Reading an Interface on an N-Acetyltransferase Domain, One Mutation at a Time

The target is an N-acetyltransferase domain-containing protein, and the sequence used here may be only one domain of it. Enzymes of this family typically transfer an acetyl group from acetyl-coenzyme A to another molecule. The binder is a minibinder, a small helical protein of 93 residues. The structures are computed models, and every outcome reported below is a computational prediction, not a measurement. Whether any of these designs really binds is unknown.

The target sequence is: MQIKQGGLTTSAVISLLTEHHQDMLQHSPVDSVHALDLTALQAENISFWSLWSNDELAGCGAMQELDKDHAEIKSMRTAKGHLRTGVAETMLRHILVEAKKRGYRKVSLETGTQAAFLPAHRLYLKFGFQVCQPFANYQDDPYSTFMSKSL

The starting binder sequence is: SLVRRLARALRRLVARLERNPGASESEKREAQAKMVEVELIKEGEPELTPEQREYARSWLRRLYERVEAAAERTGDPELREIAEELREIMREL

Backbone model:
């Protein structure tokens, strides 16, 4: 599996992110789903990566700098044909290595509270994330839970 | 432990709200969300961290008030018992 930085204009990546957004809408009301903004993912404070296996897009993930000590993991998605093959773990491990290299002291994320998100919860617990209060501009929301890890 | 008591109370709350025809979807959704969140805490730590305690003080008070209101509105004695358990847990936070 190969990680590439960038690629947001690739049709495979756009399709994967669009599919993920639609999945979130099936599990949460529109007001509780944080908007997909492909232009915002190209911002200077955001790093985006895609993971490829045998020339197929297997997954993606992003990291947004919130301040000099704190980053947020965003847009974590595994392609349906690559579920349960270690894609999300590989991406998360890569992002945490990058976060440490950049000197962040904390990494945070928002995830869903529905049963569909249980595999993500287990992954984040495995990597030492703990439930925390909402960070940045997030508010308490019954469709979201927040987790963070000190680096 | 306090986190185990809270998890047990929230599981009981979710189960009771699902069976109560007077419970709103908003009440059910909030209870389920907090049950999931506390179960995550329980899996990761044997006890609440100081930050988790501070956060819990605010949301548990709101949840307690909603459960009390639901118990009064429906006359459901099990919801009243659950509200009392949540109140006791709040005192120990």
């Amino acid at each position: 599996m190969q990680i590439k930085q960038g690629g947001l204009t690739t049709s495979a990546v756009i399709s994967l992110l669009t599919e993920h957004h639609q999945d979130m809408l099936q599990h949460s009301p529109v007001d509780s789903v944080h908007a997909l903004d492909l232009t915002a993912l190209q911002a200077e404070n955001i790093s985006f990566w895609s993971l490829w296996s045998n020339d197929e897009l297997a997954g993606c993930g992003a990291m947004q700098e919130l301040d000099k000590d704190h980053a947020e993991i965003k847009s974590m998605r595994t392609a349906k044909g690559h579920l349960r093959t270690g894609v999300a773990e590989t991406m998360l491990r890569h992002i945490l290595v990058e976060a440490k290299k950049r000197g962040y002291r904390k990494v945070s994320l928002e995830t869903g509270t529905q049963a569909a998100f249980l595999p993500a919860h287990r992954l984040y617990l495995k990597f030492g994330f703990q439930v925390c209060q909402p960070f940045a501009n997030y508010q308490d929301d019954p469709y979201s839970t927040f987790m963070s890890k000190s680096l | 432990s306090l986190v185990r008591r809270l998890a047990r109370a929230l599981r009981r709350l979710v189960a009771r709200l699902e069976r109560n025809p007077g419970a709103s979807e908003s009440e059910k959704r909030e209870a389920q969300a907090k049950m999931v969140e506390v179960e995550l805490i329980k899996e990761g730590e044997p006890e609440l961290t100081p930050e988790q305690r501070e956060y819990a003080r605010s949301w548990l008070r709101r949840l307690y008030e909603r459960v009390e209101a639901a118990a009064e509105r429906t006359g459901d004695p099990e919801l009243r018992e659950i509200a009392e358990e949540l109140r006791e847990i709040m005192r120990e936070l």

The site on the target combines a stretch of helix (H121, R122, L125), a piece of strand (S144, T145) and several loops (T113 and Q114; Q130 to P134; D140, P142 and Y143). Its character is mixed. L125, V131 and the prolines offer nonpolar surface, T113, Q130 and T145 offer hydrogen-bonding groups, and D140 carries a negative charge.

The starting binder meets this site with two helices and the loop between them. On its helix 2, R29 hydrogen-bonds to target T113 and lies against P142 and Y143, while A33 sits on T113 and P142. K34 forms a salt bridge with D140. Further along, V36 touches T113, E37 touches V131 and hydrogen-bonds to T145, L40 rests on H121, L125 and V131, I41 also covers V131, and E43 lies against L125. In the binder's loop, E45 hydrogen-bonds to Q130. On helix 3, Q52 hydrogen-bonds to the backbone of V131, Y55 covers C132, Q133 and P134 and hydrogen-bonds to D140, and R62 forms a second salt bridge with D140. Each variant below changes one binder residue and is compared with the running best, which at first is this starting design.

The first variant carries Y55H, on helix 3 of the binder. The mutation is strongly disfavored by the calculation, and the starting design remains the running best. Y55 lies across target residues C132, Q133 and P134 and also hydrogen-bonds to D140, so one side chain joins broad contact to a polar one. With histidine, the model no longer places the binder with confidence, and no replacement contacts can be read. A likely reason is that histidine's smaller, more polar ring covers this patch less well.

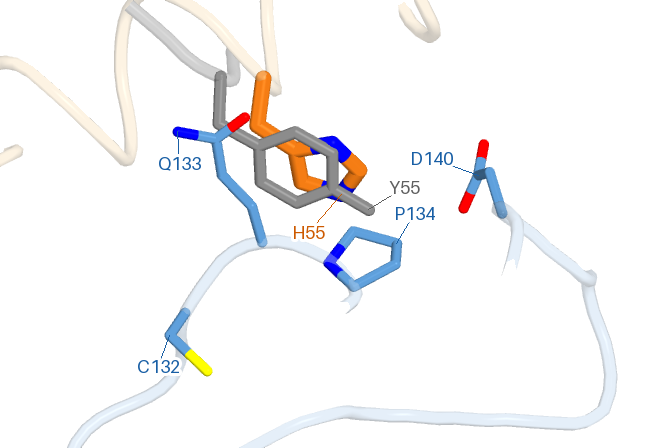
Close-up of Y55H, with the old side chain in gray, the new one in orange and target residues C132, Q133, P134 and D140 in blue. In every panel, a dashed line is a polar contact in that particular model; the text follows the consensus of the predictions, so the two can differ.

The next variant tests E54A, the neighboring position on helix 3. The calculation sees essentially no difference, and the running best is unchanged. E54 has no steady contact with the target, and neither does the alanine that replaces it. Removing this charged side chain probably matters little because no target contact depends on it.

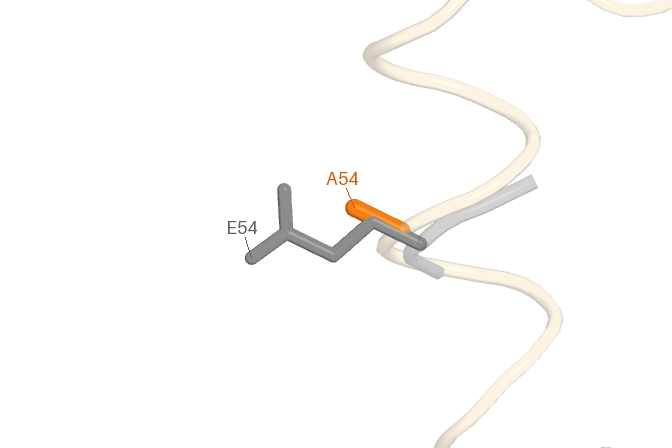
Close-up of E54A, with no target residue close enough to be drawn.

R29Y changes a residue on helix 2. It is expected to hurt badly, so the running best stays in place. R29 hydrogen-bonds to target T113 and rests on P142 and Y143. Once tyrosine takes its place, the predicted complex loses its confident arrangement. Tyrosine lacks arginine's positive charge and flexible length, and that difference may be what counts.

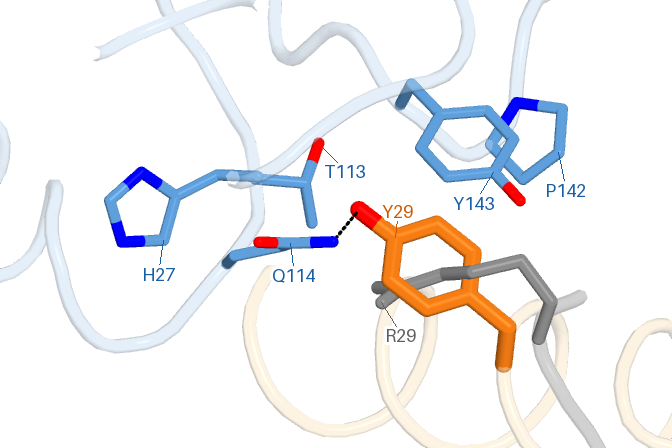
Close-up of R29Y with target residues H27, T113, Q114, P142 and Y143.

L40F replaces one nonpolar side chain with a larger one on helix 2. This mutation too is strongly disfavored by the calculation, and it is not carried forward. L40 sits among H121, L125 and V131 of the target, a partly nonpolar setting that suits leucine. Phenylalanine is also nonpolar, yet the model cannot settle on a reliable placement for the binder that carries it. The bulk of the aromatic ring is therefore a more plausible explanation than polarity.

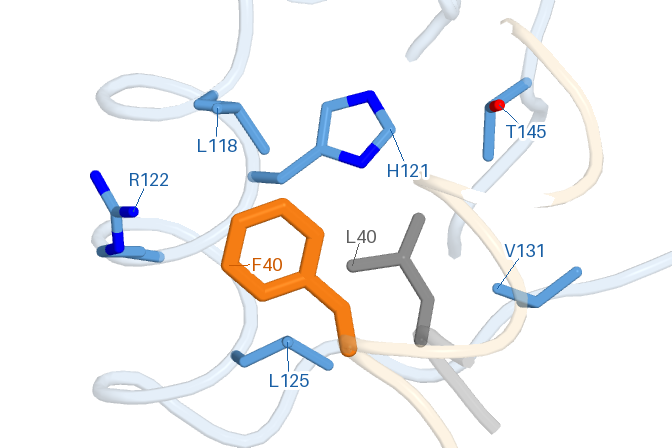
Close-up of L40F with target residues L118, H121, R122, L125, V131 and T145.

Y55S returns to the tyrosine on helix 3, this time with a small polar side chain. The calculation again predicts a large loss, and the running best does not change. Serine keeps a hydroxyl group but has no ring to cover C132, Q133 and P134. No trustworthy placement comes out of the modelling, so the fate of the contact with D140 cannot be read. The likely inference is that a small hydroxyl side chain cannot replace the aromatic surface.

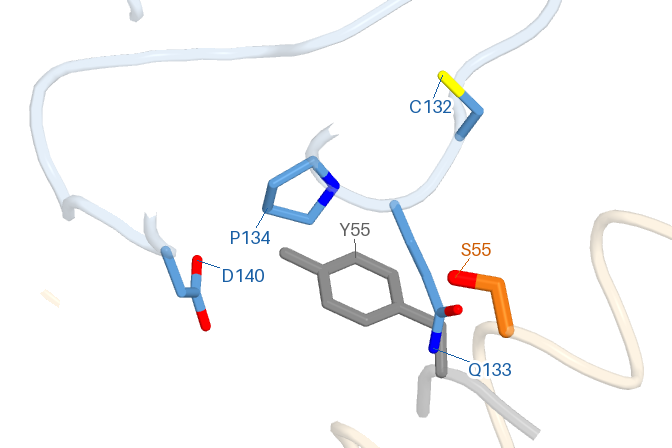
Close-up of Y55S with target residues C132, Q133, P134 and D140.

L40V trims the leucine of helix 2 instead of enlarging it. The mutation is expected to hurt, and by a large margin, so leucine stays. Here the binder does keep a readable placement, and valine still touches H121, L125 and V131, the same three target residues as before. Elsewhere, binder E43 gains a salt bridge with target R122, while binder E37 loses its hydrogen bond to T145. The list of contacts does not account for so large a drop. Valine's smaller side chain may fill the space less completely, but that is only an inference.

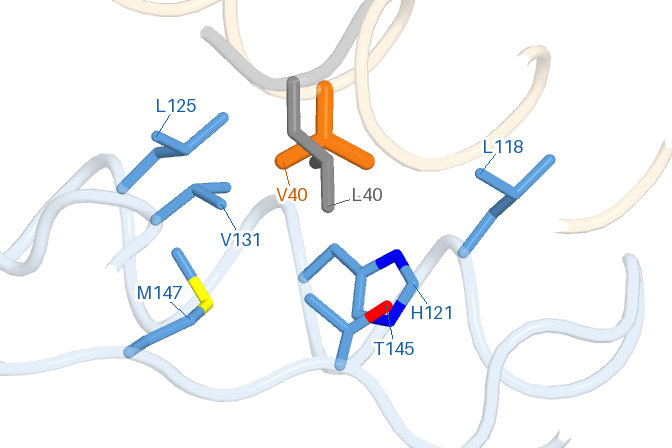
Close-up of L40V with target residues L118, H121, L125, V131, T145 and M147.

E37Q exchanges a negatively charged side chain on helix 2 for a neutral one of nearly the same size. This variant is favored by the calculation, and it becomes the running best. The contacts alone would not suggest it: E37 lies against V131 and hydrogen-bonds to T145, whereas Q37 makes only a light contact with V131 and shows no hydrogen bond to T145. One possible reason is charge, since neither V131 nor T145 offers a positive partner for glutamate.

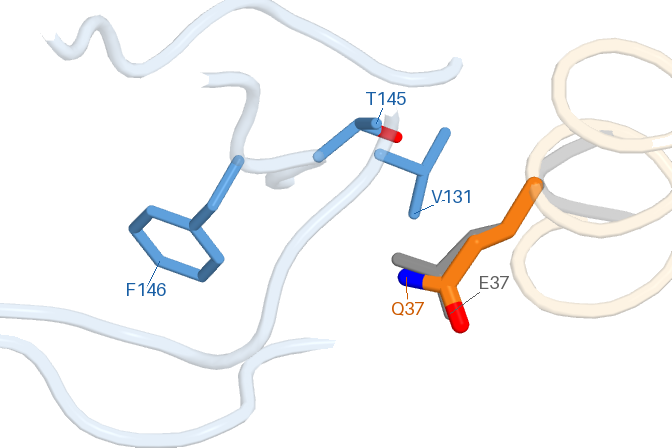
Close-up of E37Q with target residues V131, T145 and F146.

With Q37 now in place, Y64Q alters a position on helix 3. The predicted outcome is about level with the running best, so the mutation is not kept. Neither Y64 nor Q64 has a steady contact with the target. Although an aromatic side chain gives way to a polar one, there is no interface contact here to gain or lose, which fits the flat result.

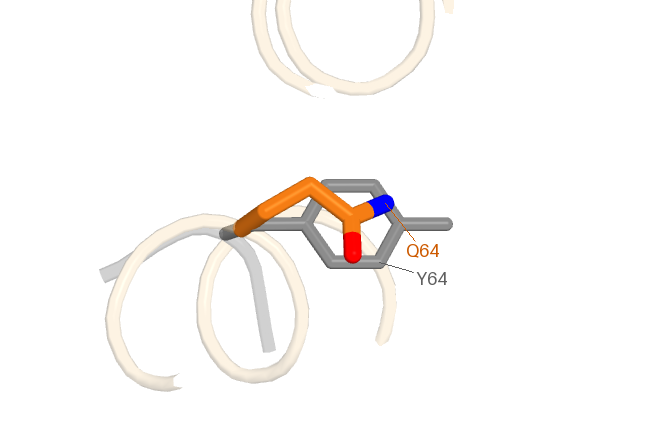
Close-up of Y64Q, with no target residue close enough to be drawn.

Y55H appears once more, now in the background that contains Q37. It fares no better than before: the calculation strongly disfavors it, and Y55 is retained. In this running best, Y55 covers C132, Q133, P134 and D140 on the target and keeps its hydrogen bond to D140. Histidine again leaves the model without a dependable placement. The change at position 37 evidently does not make histidine acceptable at position 55, which is consistent with a need for tyrosine's larger aromatic side chain.

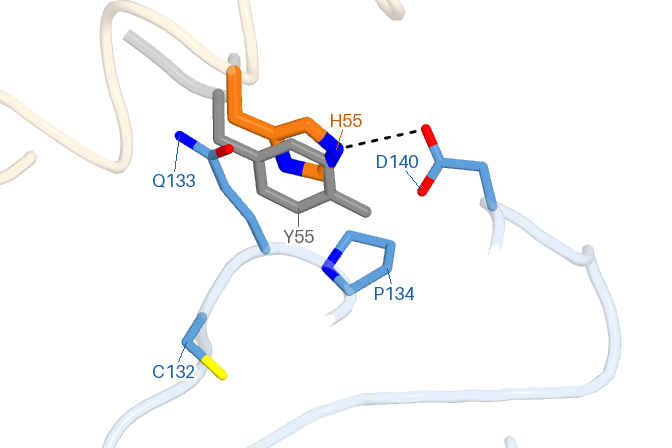
Close-up of Y55H with target residues C132, Q133, P134 and D140.

V36A shortens a nonpolar side chain on helix 2. The calculation rates it about even with the running best, and V36 stays. Valine rests on target T113, and alanine only grazes it. Other contacts shift around the change: binder R29 trades its hydrogen bond to T113 for one to Y143, binder A33 lets go of T113, and binder L40 reaches M147. These gains and losses may roughly offset one another.

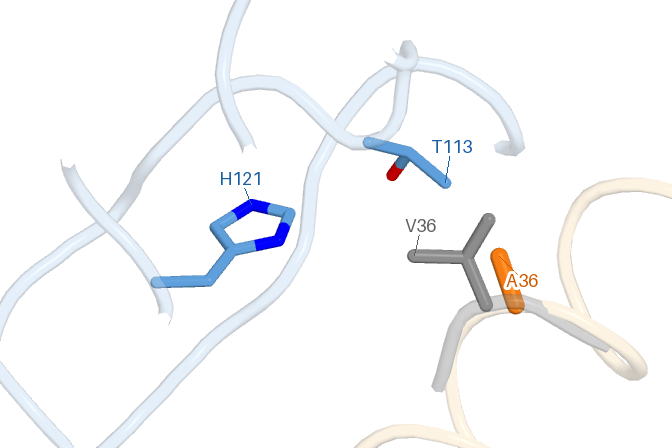
Close-up of V36A with target residues T113 and H121.

E68A removes a charge farther along helix 3. No meaningful change is predicted, and the running best stands. Position 68 has no steady target contact with either residue. The model of this variant does lose the salt bridge between binder R62 and target D140, yet the outcome hardly moves. That suggests this particular salt bridge may contribute little by itself.

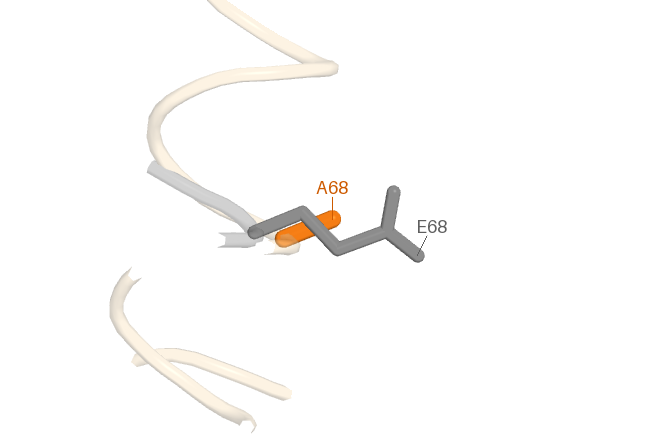
Close-up of E68A, with no target residue close enough to be drawn.

E45Q concerns the loop between the binder's two contacting helices. The mutation is expected to help, and it joins Q37 in a new running best. E45 hydrogen-bonds to target Q130 and lies against it, and Q45 preserves the hydrogen bond with less of the surrounding contact. Because Q130 is neutral, glutamate's charge finds no opposite charge there. A neutral side chain that can still hydrogen-bond may therefore suit it better.

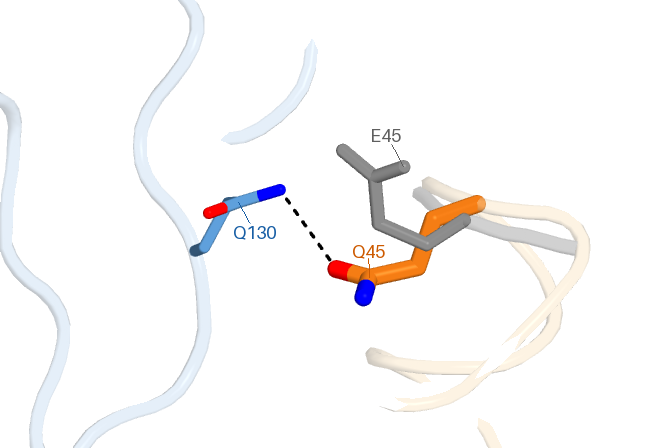
Close-up of E45Q with target residue Q130.

R29K swaps one positively charged side chain for another. It is neither favored nor disfavored by the calculation, so arginine remains. Lysine reproduces the pattern of contacts, with a hydrogen bond to target T113 and packing against P142 and Y143. Together with the large loss predicted for R29Y, this points to a long, flexible, positively charged side chain as the useful feature, more than arginine in particular.

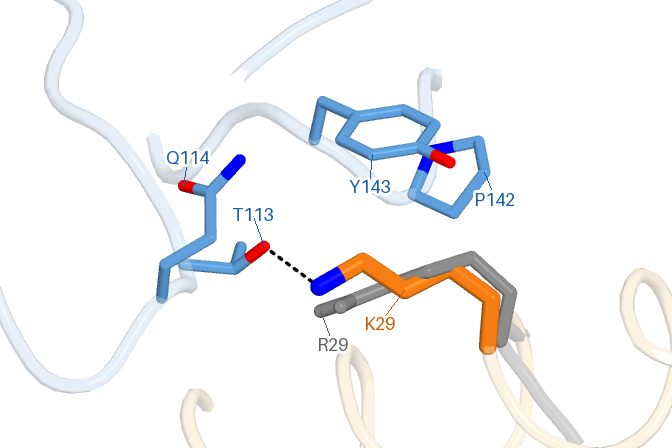
Close-up of R29K with target residues T113, Q114, P142 and Y143.

L40N puts a polar side chain at position 40 of helix 2. The calculation disfavors it heavily, and leucine is kept. Asparagine gains a hydrogen bond to target H121 and still touches that residue, but contact with L125 and V131 disappears. Binder R29 also loses its hydrogen bond to T113, and binder Q37 no longer rests on T145. A single new hydrogen bond probably cannot repay the loss of nonpolar contact.

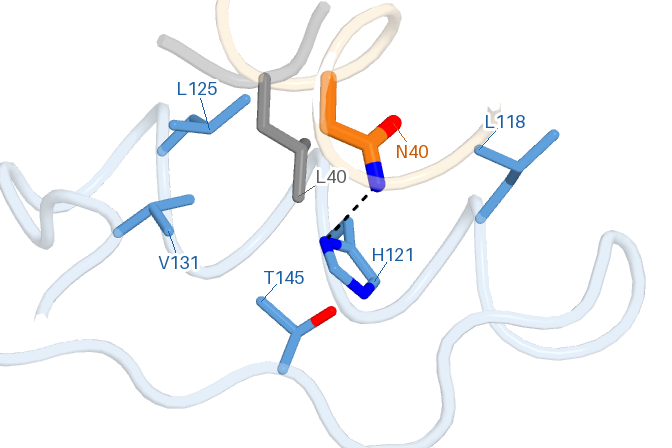
Close-up of L40N with target residues L118, H121, L125, V131 and T145.

E43K reverses the charge at another position on helix 2. The prediction barely changes, and E43 is kept. Glutamate lies against target L125, while lysine makes only slight contact with it. As L125 is uncharged, it gives little reason to prefer one sign of charge over the other, which fits the neutral outcome.

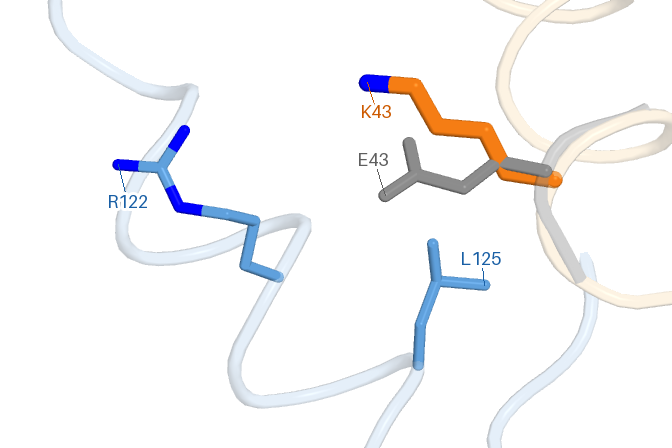
Close-up of E43K with target residues R122 and L125.

Q37N shortens the side chain at position 37 while keeping it neutral and polar. The result is about equal to the running best, and Q37 stays. In the running best, Q37 rests on target T145. Asparagine instead touches V131 and hydrogen-bonds to T145, but binder L40 gives up its contact with L125. The local gains and the loss nearby may cancel.

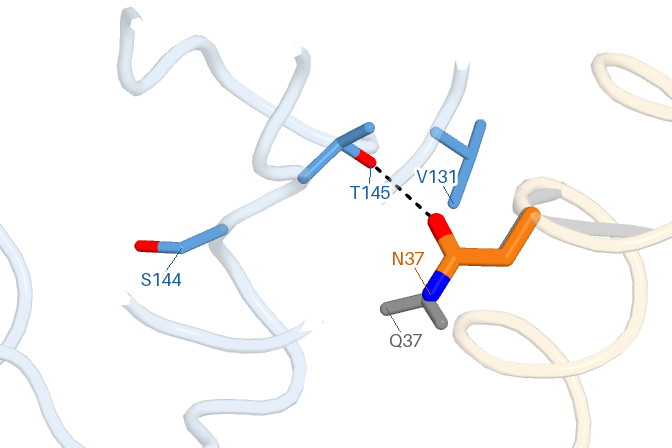
Close-up of Q37N with target residues V131, S144 and T145.

The overall best design is therefore the starting binder with two mutations, E37Q and E45Q. Each is favored when added to the running best of its moment, and the final design is predicted to be better than the start.

The final binder sequence is: SLVRRLARALRRLVARLERNPGASESEKREAQAKMVQVELIKEGQPELTPEQREYARSWLRRLYERVEAAAERTGDPELREIAEELREIMREL

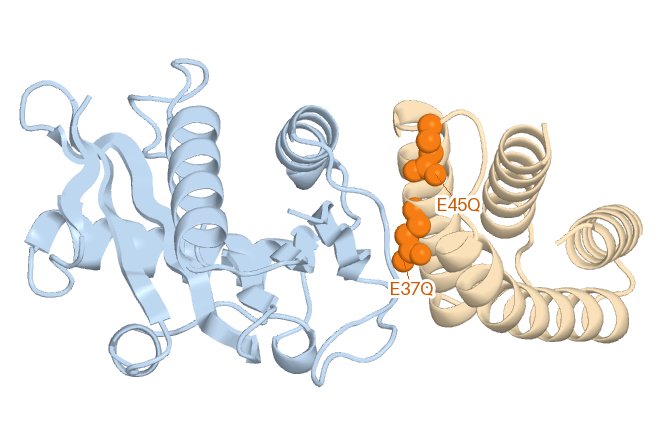
The whole final complex, with the target in pale blue, the binder in pale orange and the side chains that differ from the start as orange spheres.

Taken together, the predictions favor a binder that covers the nonpolar parts of this site closely and spends its charges where the target can answer them. Position 40 needs leucine among the residues tried: phenylalanine, valine and asparagine are all expected to hurt badly, so the surface around H121, L125 and V131 appears sensitive to both size and polarity. Position 55 needs tyrosine over histidine or serine, to cover C132 to P134 and reach D140. Whether its ring or its hydroxyl matters more is not settled, because no variant keeps the ring and removes only the hydroxyl. Position 29 calls for a long, positively charged side chain; arginine and lysine look equivalent, and tyrosine is best avoided.

At positions 37 and 45, near T145, V131 and Q130, glutamine is preferred over glutamate, and asparagine does about as well as glutamine at 37. Positions 36 and 43 tolerate the single changes tried, as do 54, 64 and 68, which have no steady contact with the target. A33, K34, I41, Q52 and R62 also contribute contacts in the final model, but none is mutated here, so their importance remains an open question. What the predictions advise against is altering the fit at 40 or 55, losing the positive charge at 29, or leaving an unanswered negative charge at 37 or 45.